# Reshaping a minibinder against Arabidopsis late embryogenesis abundant protein 49

The target was late embryogenesis abundant protein 49 from Arabidopsis thaliana. Its binding site was built mostly from helices, where alanines and larger hydrophobic side chains lay among charged and polar residues, with loops supplying the rest.

Target sequence: MGSSKDSASVTNISVEEHFSVSQSSPGGQFVGPTEEISTAAEALIGRSTTLTEALKAASMNVGHKPVETTDVAAIKEVETRAIGGDIESEGGVTAVASKAVARNQKIGKDNEKTNLGDVIAEIDVKVTRDREVTSEDAEAVIRAELNHSPFNNIIPGGVAESVAAAYKLNHDPSSL

The starting design was a 64-residue minibinder that met this site with two helices.

Starting binder sequence: QNEEELERLIQIFRIQIIMLIEAIRKLAEAKSPEEREELIEEIYELFRKLAKILKMMLREKRRQ

Folding the sequences together gives this model.
């Protein structure tokens, strides 16, 4: 009479279901949607990172902060270099940034000020030319921030750092 | 157009990775406890922003 066999059967069934279904790799948690991102990244192999993409990266980091004079200087360098010429005084993102800074100086509450991210969003409307970031671009934007910083430093996560990072991607992607 | 936005988000993500690597290098060279604490906070914020960009990429992919 094999009543003890029934106990063994139940145990075996449980193990097989657990083993076949739940034993995905320990990396299963980060396998899901990352494959779609990896495929898109592979399609971009060799694509250079542009000046306006660097501005948008800075917006992701520090775009919530009120736009300031140092930001205007950096934006001017980026926009001038992206379009390959002089920025007309009433056009472009630089003009929007300059007006926002002037207005912000009259405002006491930070939540009423125009933020850097709001200014950078104008790229999609006002900037029709772009190009890849070079070392000269990074040097110029760094100088622009340093010259307008009272602390003689660049903004952490700001435009200059984002342009420098984009240059590193374009010049030596293998260092990643 | 959605493919172009996803491609743009990927490039922004790559830029943020470089900035994270640089912050880690600065942390390794930091000389004072105050500098180290500031860099750890910066690194933490960079991770949070990377996660946000990753979520934006996932949402953009699902719209395709």

In each round, replacements were made in the incumbent, the best design so far, and the variant was compared with it. All structures and outcomes here were computed by a structure prediction model, not measured, and real binding may differ.

## Round 1: p.Gln11Leu/p.Met19Leu

On the binder's first helix, Gln11 hydrogen-bonded to target Thr49 and touched target Glu53, while Met19 rested against target Gly157 and Ser162. Changing both to leucine was predicted to diminish binding greatly, and the starting design remained the incumbent.

The variant could not be placed reliably on the target. Leucine's side chain cannot hydrogen-bond, so a lost polar anchor at position 11 was a plausible cause, although neither replacement was tested alone.

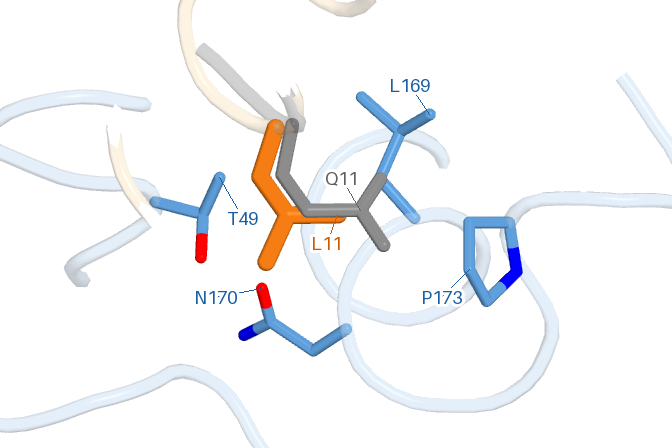
Binder p.Gln11Leu near target Thr49, Leu169, Asn170 and Pro173, with the old binder overlaid on the new pose, the old side chain gray, the new one orange and target residues blue. In every panel, a dashed line is a polar contact in that particular model; a bond that most other predictions lack is treated as absent in the text.

## Round 2: p.Glu22Asp/p.Glu42Tyr

Binder Glu22 formed a salt bridge with target Lys168, and binder Glu42, on the second helix, sat near the like charge of target Glu161. The pair of replacements was predicted to boost binding and was carried forward.

Asp22 kept the salt bridge. Tyr42 lay against target Pro156, Gly157 and Glu161, hydrogen-bonding to the Gly157 backbone and to Glu161. Trading charge repulsion for a ring that could cover the loop probably helped, though the aspartate's share could not be separated.

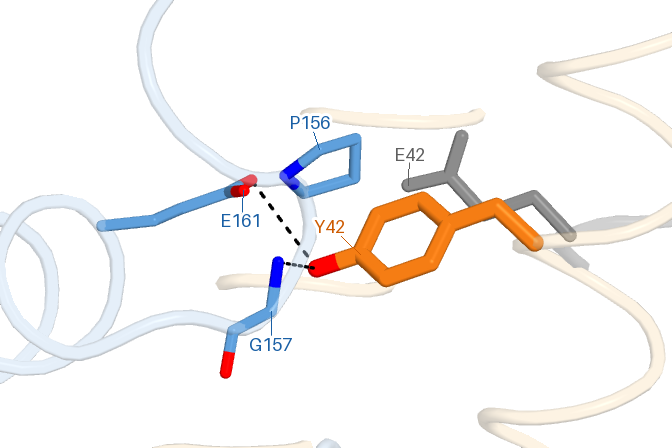
Binder p.Glu42Tyr beside target Pro156, Gly157 and Glu161.

## Round 3: p.Ile18Trp/p.Asp22Ser

Binder Ile18 contacted target Ala165, Lys168, Leu169 and Leu176, and binder Asp22 paired with that same lysine. With tryptophan and serine in their places, predicted binding was about the same, so the incumbent stayed.

Trp18 reached only target Ala165 and Lys168, and Ser22 made no lasting contact. Binder Ile21 picked up target Leu176, which may have offset the losses. The salt bridge appeared dispensable.

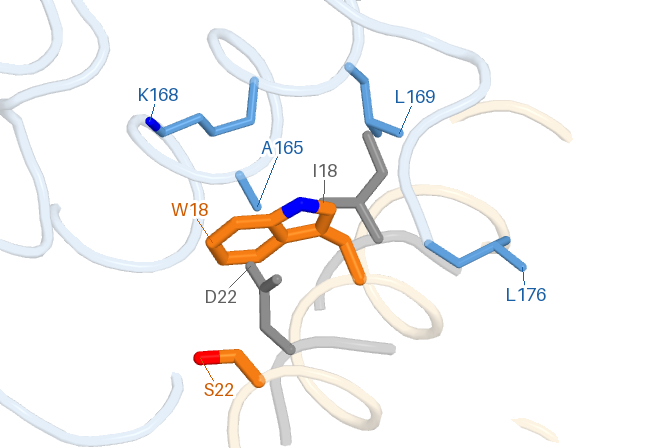
Binder p.Ile18Trp/p.Asp22Ser with target Ala165, Lys168, Leu169 and Leu176.

## Round 4: p.Arg8Lys/p.Met19Gly

Binder Arg8 leaned on target Lys56 despite their shared positive charge, and binder Met19 now spanned target Gly157, Glu161, Ser162 and Ala165. The replacements left predicted binding essentially unchanged and were not kept.

Lys8 preserved the like-charge pairing, while Gly19 gave up the methionine's contacts. Since removing that side chain was tolerated here, Gln11 became the likelier explanation for round 1.

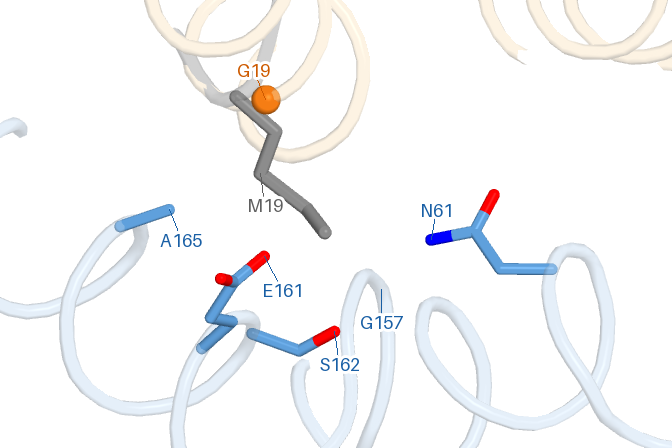
Binder p.Met19Gly among target Asn61, Gly157, Glu161, Ser162 and Ala165.

## Round 5: p.Gln16Asn/p.Phe47Ile

Binder Gln16 hydrogen-bonded to target Asn61, whereas binder Phe47 had no persistent partner on the target. This combination was predicted to diminish binding and was dropped.

Asn16 retained the hydrogen bond and Ile47 stayed off the interface, so their own contacts did not explain the decline. Elsewhere, binder Gln11 lost its hold on target Thr49 and the Arg47 backbone. Removing the aromatic ring might have disturbed the binder's internal packing.

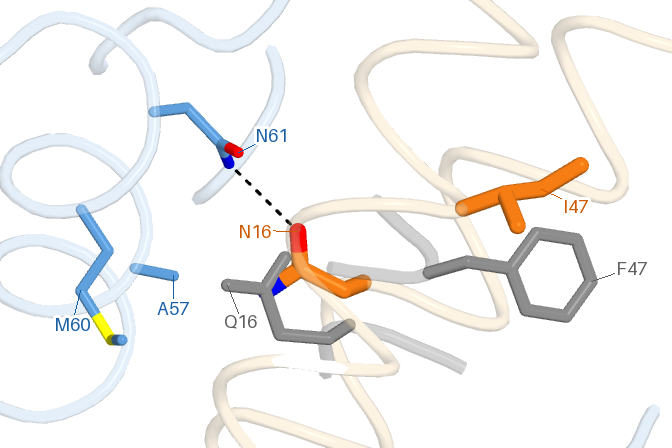
Binder p.Gln16Asn/p.Phe47Ile with target Ala57, Met60 and Asn61.

## Round 6: p.Gln16Asn/p.Lys61Ala

Binder Gln16, the partner of target Asn61, was shortened again, this time alongside binder Lys61, which had no stable target contact in the incumbent. Predicted binding held level, and the incumbent stood.

Asn16 again bonded to target Asn61, and binder Ala61 met target Pro33 and Ile37. Binder Gln11 lost the same contacts as in round 5, so that earlier decline more plausibly involved p.Phe47Ile.

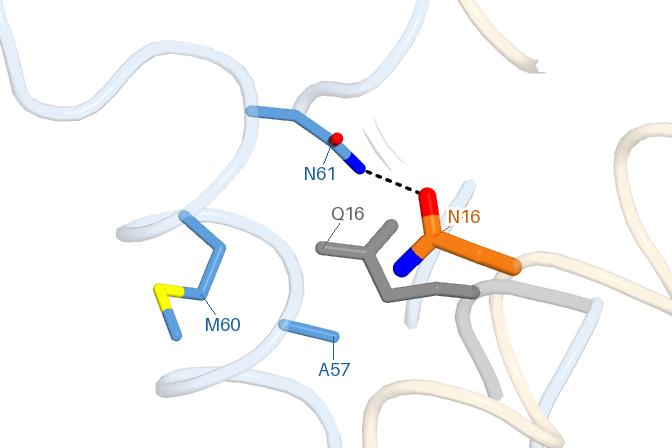
Binder p.Gln16Asn near target Ala57, Met60 and Asn61.

## Round 7: p.Tyr42Phe/p.Met57Glu

Binder Tyr42 covered target Pro156 and hydrogen-bonded to target Gly157 and Glu161, while binder Met57 made no consistent contact. Replacing both was predicted to diminish binding, and neither change was retained.

Phe42 still touched target Pro156 and Gly157 but, lacking a hydroxyl, formed neither hydrogen bond. That loss offered a likely reason. Glu57 found no target partner, but putting a charge at a formerly hydrophobic position could also have contributed.

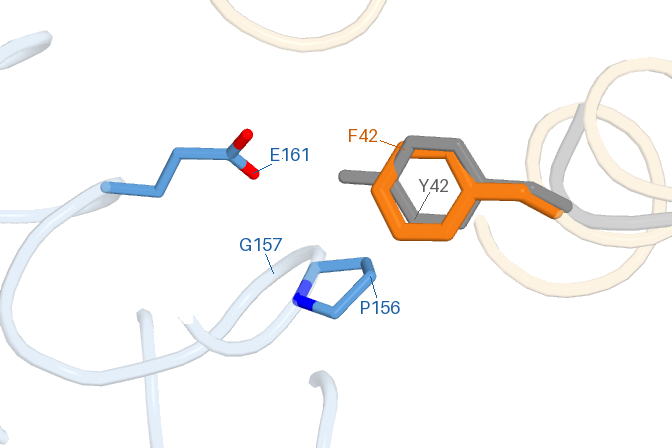
Binder p.Tyr42Phe by target Pro156, Gly157 and Glu161, with the old binder overlaid on the new pose.

## Round 8: p.Gln11Trp/p.Met56Leu

In the incumbent, Gln11 hydrogen-bonded to the backbone of target Arg47 and lay against target Thr49 and Glu53. Binder Met56 only grazed target Met60. The replacements were predicted to diminish binding sharply and were discarded.

No dependable pose emerged. A bulky indole probably could not reproduce glutamine's fit against the target loop, although an effect from position 56 was not excluded.

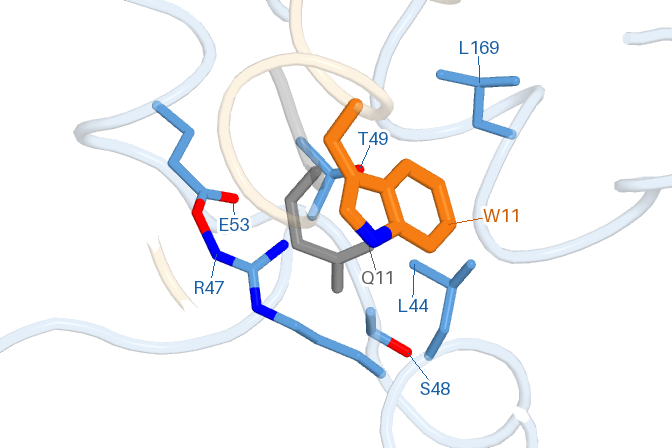
Binder p.Gln11Trp with target Leu44, Arg47, Ser48, Thr49, Glu53 and Leu169.

## Round 9: p.Gln11Thr/p.Met56Tyr

Binder Gln11, against the target's Arg47 loop, became a small polar threonine, and binder Met56, at the edge of target Met60, became tyrosine. The changes were predicted to diminish binding by a wide margin, leaving the incumbent in place.

Thr11 touched target Leu44, Thr49 and Glu53 and hydrogen-bonded to target Arg47, while Tyr56 merely brushed target Met60. These contacts did not readily explain so large a drop. Taken with the leucine and tryptophan variants, the result suggested that position 11 needed glutamine's reach as well as its polarity.

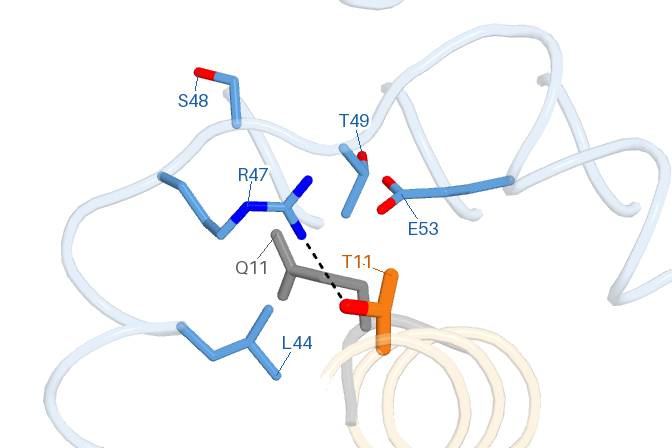
Binder p.Gln11Thr with target Leu44, Arg47, Ser48, Thr49 and Glu53.

## Round 10: p.Arg8Ser/p.Met19Ile

Binder Arg8 still abutted target Lys56, and binder Met19 lay across target Gly157, Glu161, Ser162 and Ala165. Serine and isoleucine together were predicted to boost binding, giving a new incumbent.

Ser8 had only glancing contact with the lysine, and Ile19 kept target Glu161, Ser162 and Ala165. Unlike round 4, this pair both removed a like-charge encounter and preserved a hydrophobic side chain. Either feature, or both, may have helped.

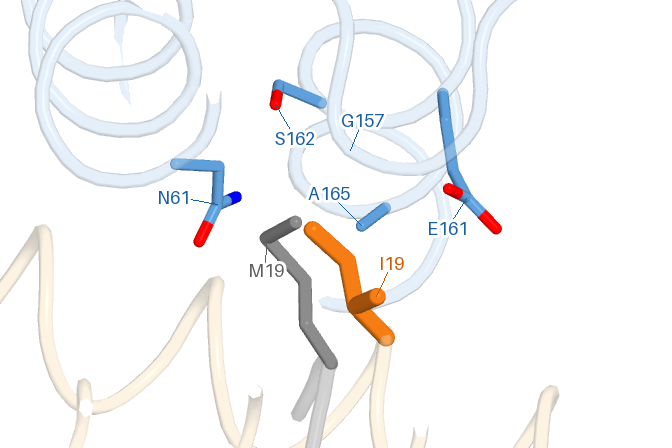
Binder p.Met19Ile among target Asn61, Gly157, Glu161, Ser162 and Ala165.

## Round 11: p.Tyr42Arg/p.Leu58Glu

Binder Tyr42 engaged target Pro156, Gly157 and Glu161, and binder Leu58 touched target Ile37. Introducing charges at both positions made little difference to predicted binding, and the variant was set aside.

Arg42 contacted target Pro156 and formed a salt bridge with target Glu161, perhaps compensating for tyrosine's hydrogen bonds. Glu58 lay against target Thr34 and Ile37.

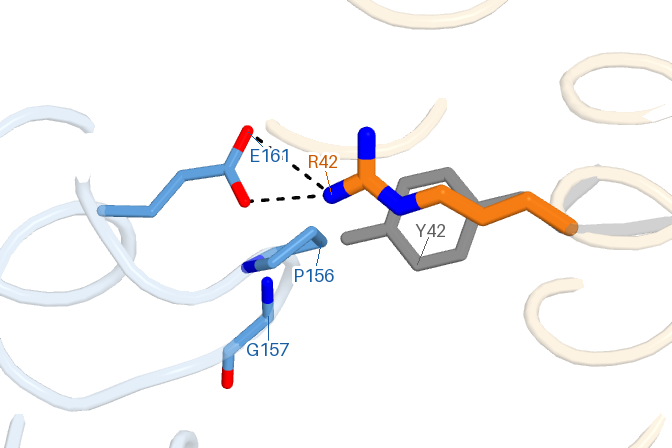
Binder p.Tyr42Arg by target Pro156, Gly157 and Glu161, with the old binder overlaid on the new pose.

## Round 12: p.Glu7Phe/p.Ile21Trp

Toward opposite ends of the binder's first helix, Glu7 touched target Leu44 and Ile21 touched target Leu176. Making both aromatic was predicted to leave binding much as it was, so the incumbent remained.

Phe7 met target Met1 instead, and Trp21 kept target Leu176. Binder Leu6 and Ile10 lost contact with target Ala40, suggesting that the extra bulk only exchanged some contacts for others.

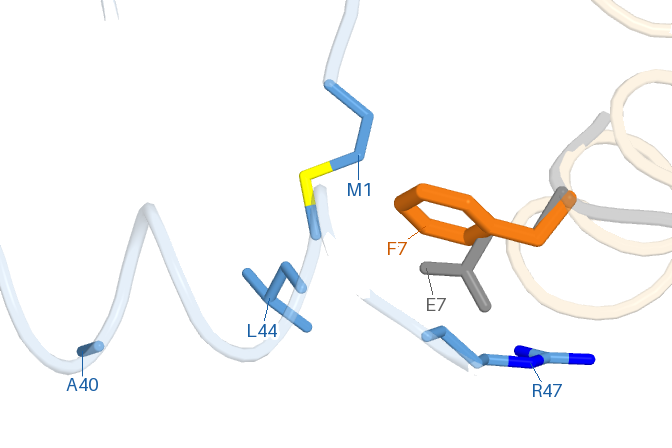
Binder p.Glu7Phe with target Met1, Ala40, Leu44 and Arg47.

## Round 13: p.Leu58Ala/p.Lys61Ala

Near the binder's C-terminus, Leu58 contacted target Ile37, while Lys61 now touched target Pro33 and formed a salt bridge with target Glu36. Trimming both to alanine had no clear effect on predicted binding and was not adopted.

Ala58 had no lasting contact, and Ala61 made a backbone hydrogen bond with target Lys5. Either the original side chains contributed little, or new contacts with the target's N-terminus made up for them.

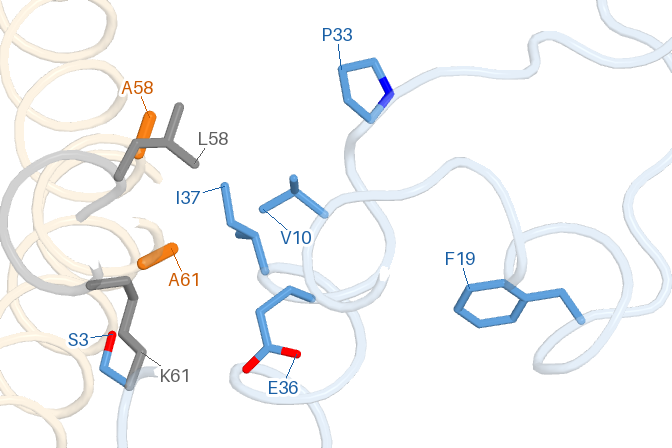
Binder p.Leu58Ala/p.Lys61Ala with target residues including Pro33, Glu36 and Ile37.

## Round 14: p.Glu3Arg/p.Gln16Asn

Binder Glu3 had no regular target partner, and binder Gln16 hydrogen-bonded to target Asn61. The replacements were predicted to boost binding slightly, and both entered the incumbent.

Arg3 reached target Ala40, and Asn16 maintained the hydrogen bond. Because asparagine had brought no gain in earlier pairings, arginine was the more plausible contributor, though the surrounding sequence had also changed.

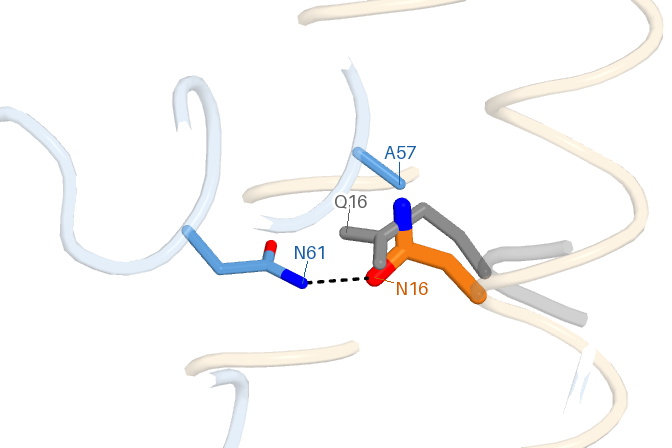
Binder p.Gln16Asn beside target Ala57 and Asn61.

## Round 15: p.Ile18Val/p.Lys49Ser

Binder Ile18 sat against target Ala165, Lys168 and Leu169, and binder Lys49, on the second helix, rested on target Asn61. The two smaller side chains were predicted to boost binding and were kept.

Val18 held the same partners and added target Leu176. Ser49 touched target Met60 and hydrogen-bonded to its backbone and to target Asn61. Binder Gln11 also regained its bond to the target Arg47 backbone. Shorter side chains may have let both helices settle more snugly.

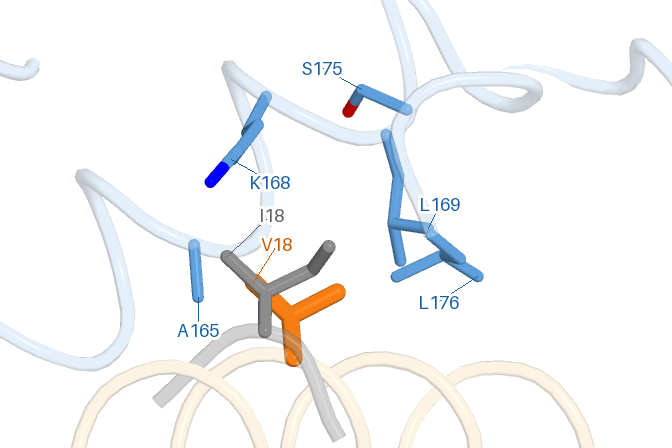
Binder p.Ile18Val with target Ala165, Lys168, Leu169, Ser175 and Leu176.

## Round 16: p.Ile12Gln/p.Ile15Trp

Binder Ile12 contacted target Glu53, Lys56 and Ala57. One helical turn along, Ile15 nestled among target Thr49, Glu53, Ala57, Ser162 and Ala166. Replacing them was predicted to diminish binding severely, and the incumbent was retained.

The variant had no trustworthy pose. Tryptophan probably overfilled the space between target helices, while glutamine weakened the adjoining hydrophobic surface, but their effects were not separated.

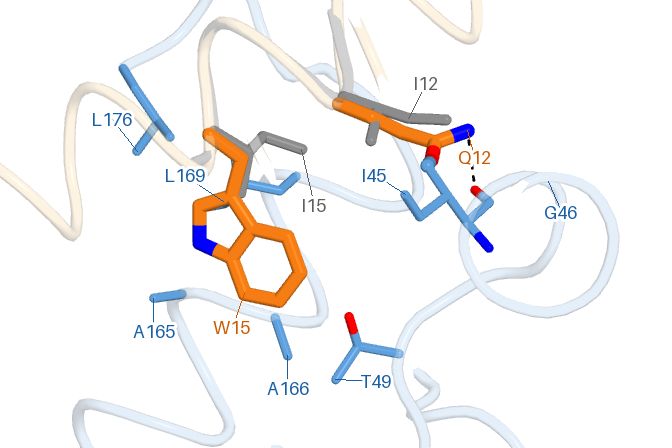
Binder p.Ile12Gln/p.Ile15Trp near target residues including Thr49, Ala165, Ala166 and Leu169, with the old binder overlaid on the new pose.

## The final design and what the target wanted

The best design came from round 15 and carried p.Glu3Arg/p.Arg8Ser/p.Gln16Asn/p.Ile18Val/p.Met19Ile/p.Glu22Asp/p.Glu42Tyr/p.Lys49Ser. Together, these were predicted to boost binding greatly over the start.

Final binder sequence: QNREELESLIQIFRINIVILIDAIRKLAEAKSPEEREELIEYIYELFRSLAKILKMMLREKRRQ

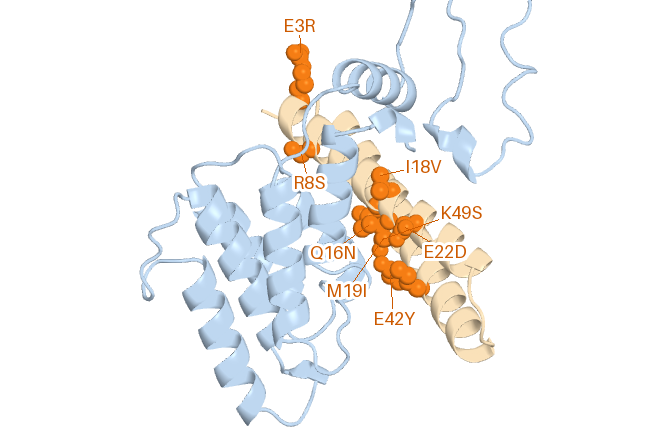
The final complex, with the target pale blue, the binder pale orange and side chains that differ from the start as orange spheres.

The predictions favored a first helix with aliphatic side chains at binder positions 10, 12, 15, 18 and 19, lying against the target's helices. Within that face, they favored glutamine at 11 for the target's Arg47 to Thr49 loop, accepted either amide at 16 for target Asn61, and suggested a small neutral residue at 8 beside target Lys56.

On the second helix, they favored a hydrogen-bond donor at binder position 42 facing target Glu161, with tyrosine and arginine faring similarly, and a small polar serine at 49 for target Met60 and Asn61. Binder positions 7, 21, 22, 58 and 61 appeared more forgiving.

The predictions argued against replacing binder Gln11, combining a polar residue at 12 with a bulky one at 15 and, more tentatively, losing the donor at 42 or the aromatic ring at 47. Because replacements always came in pairs, each single-position preference remained an inference.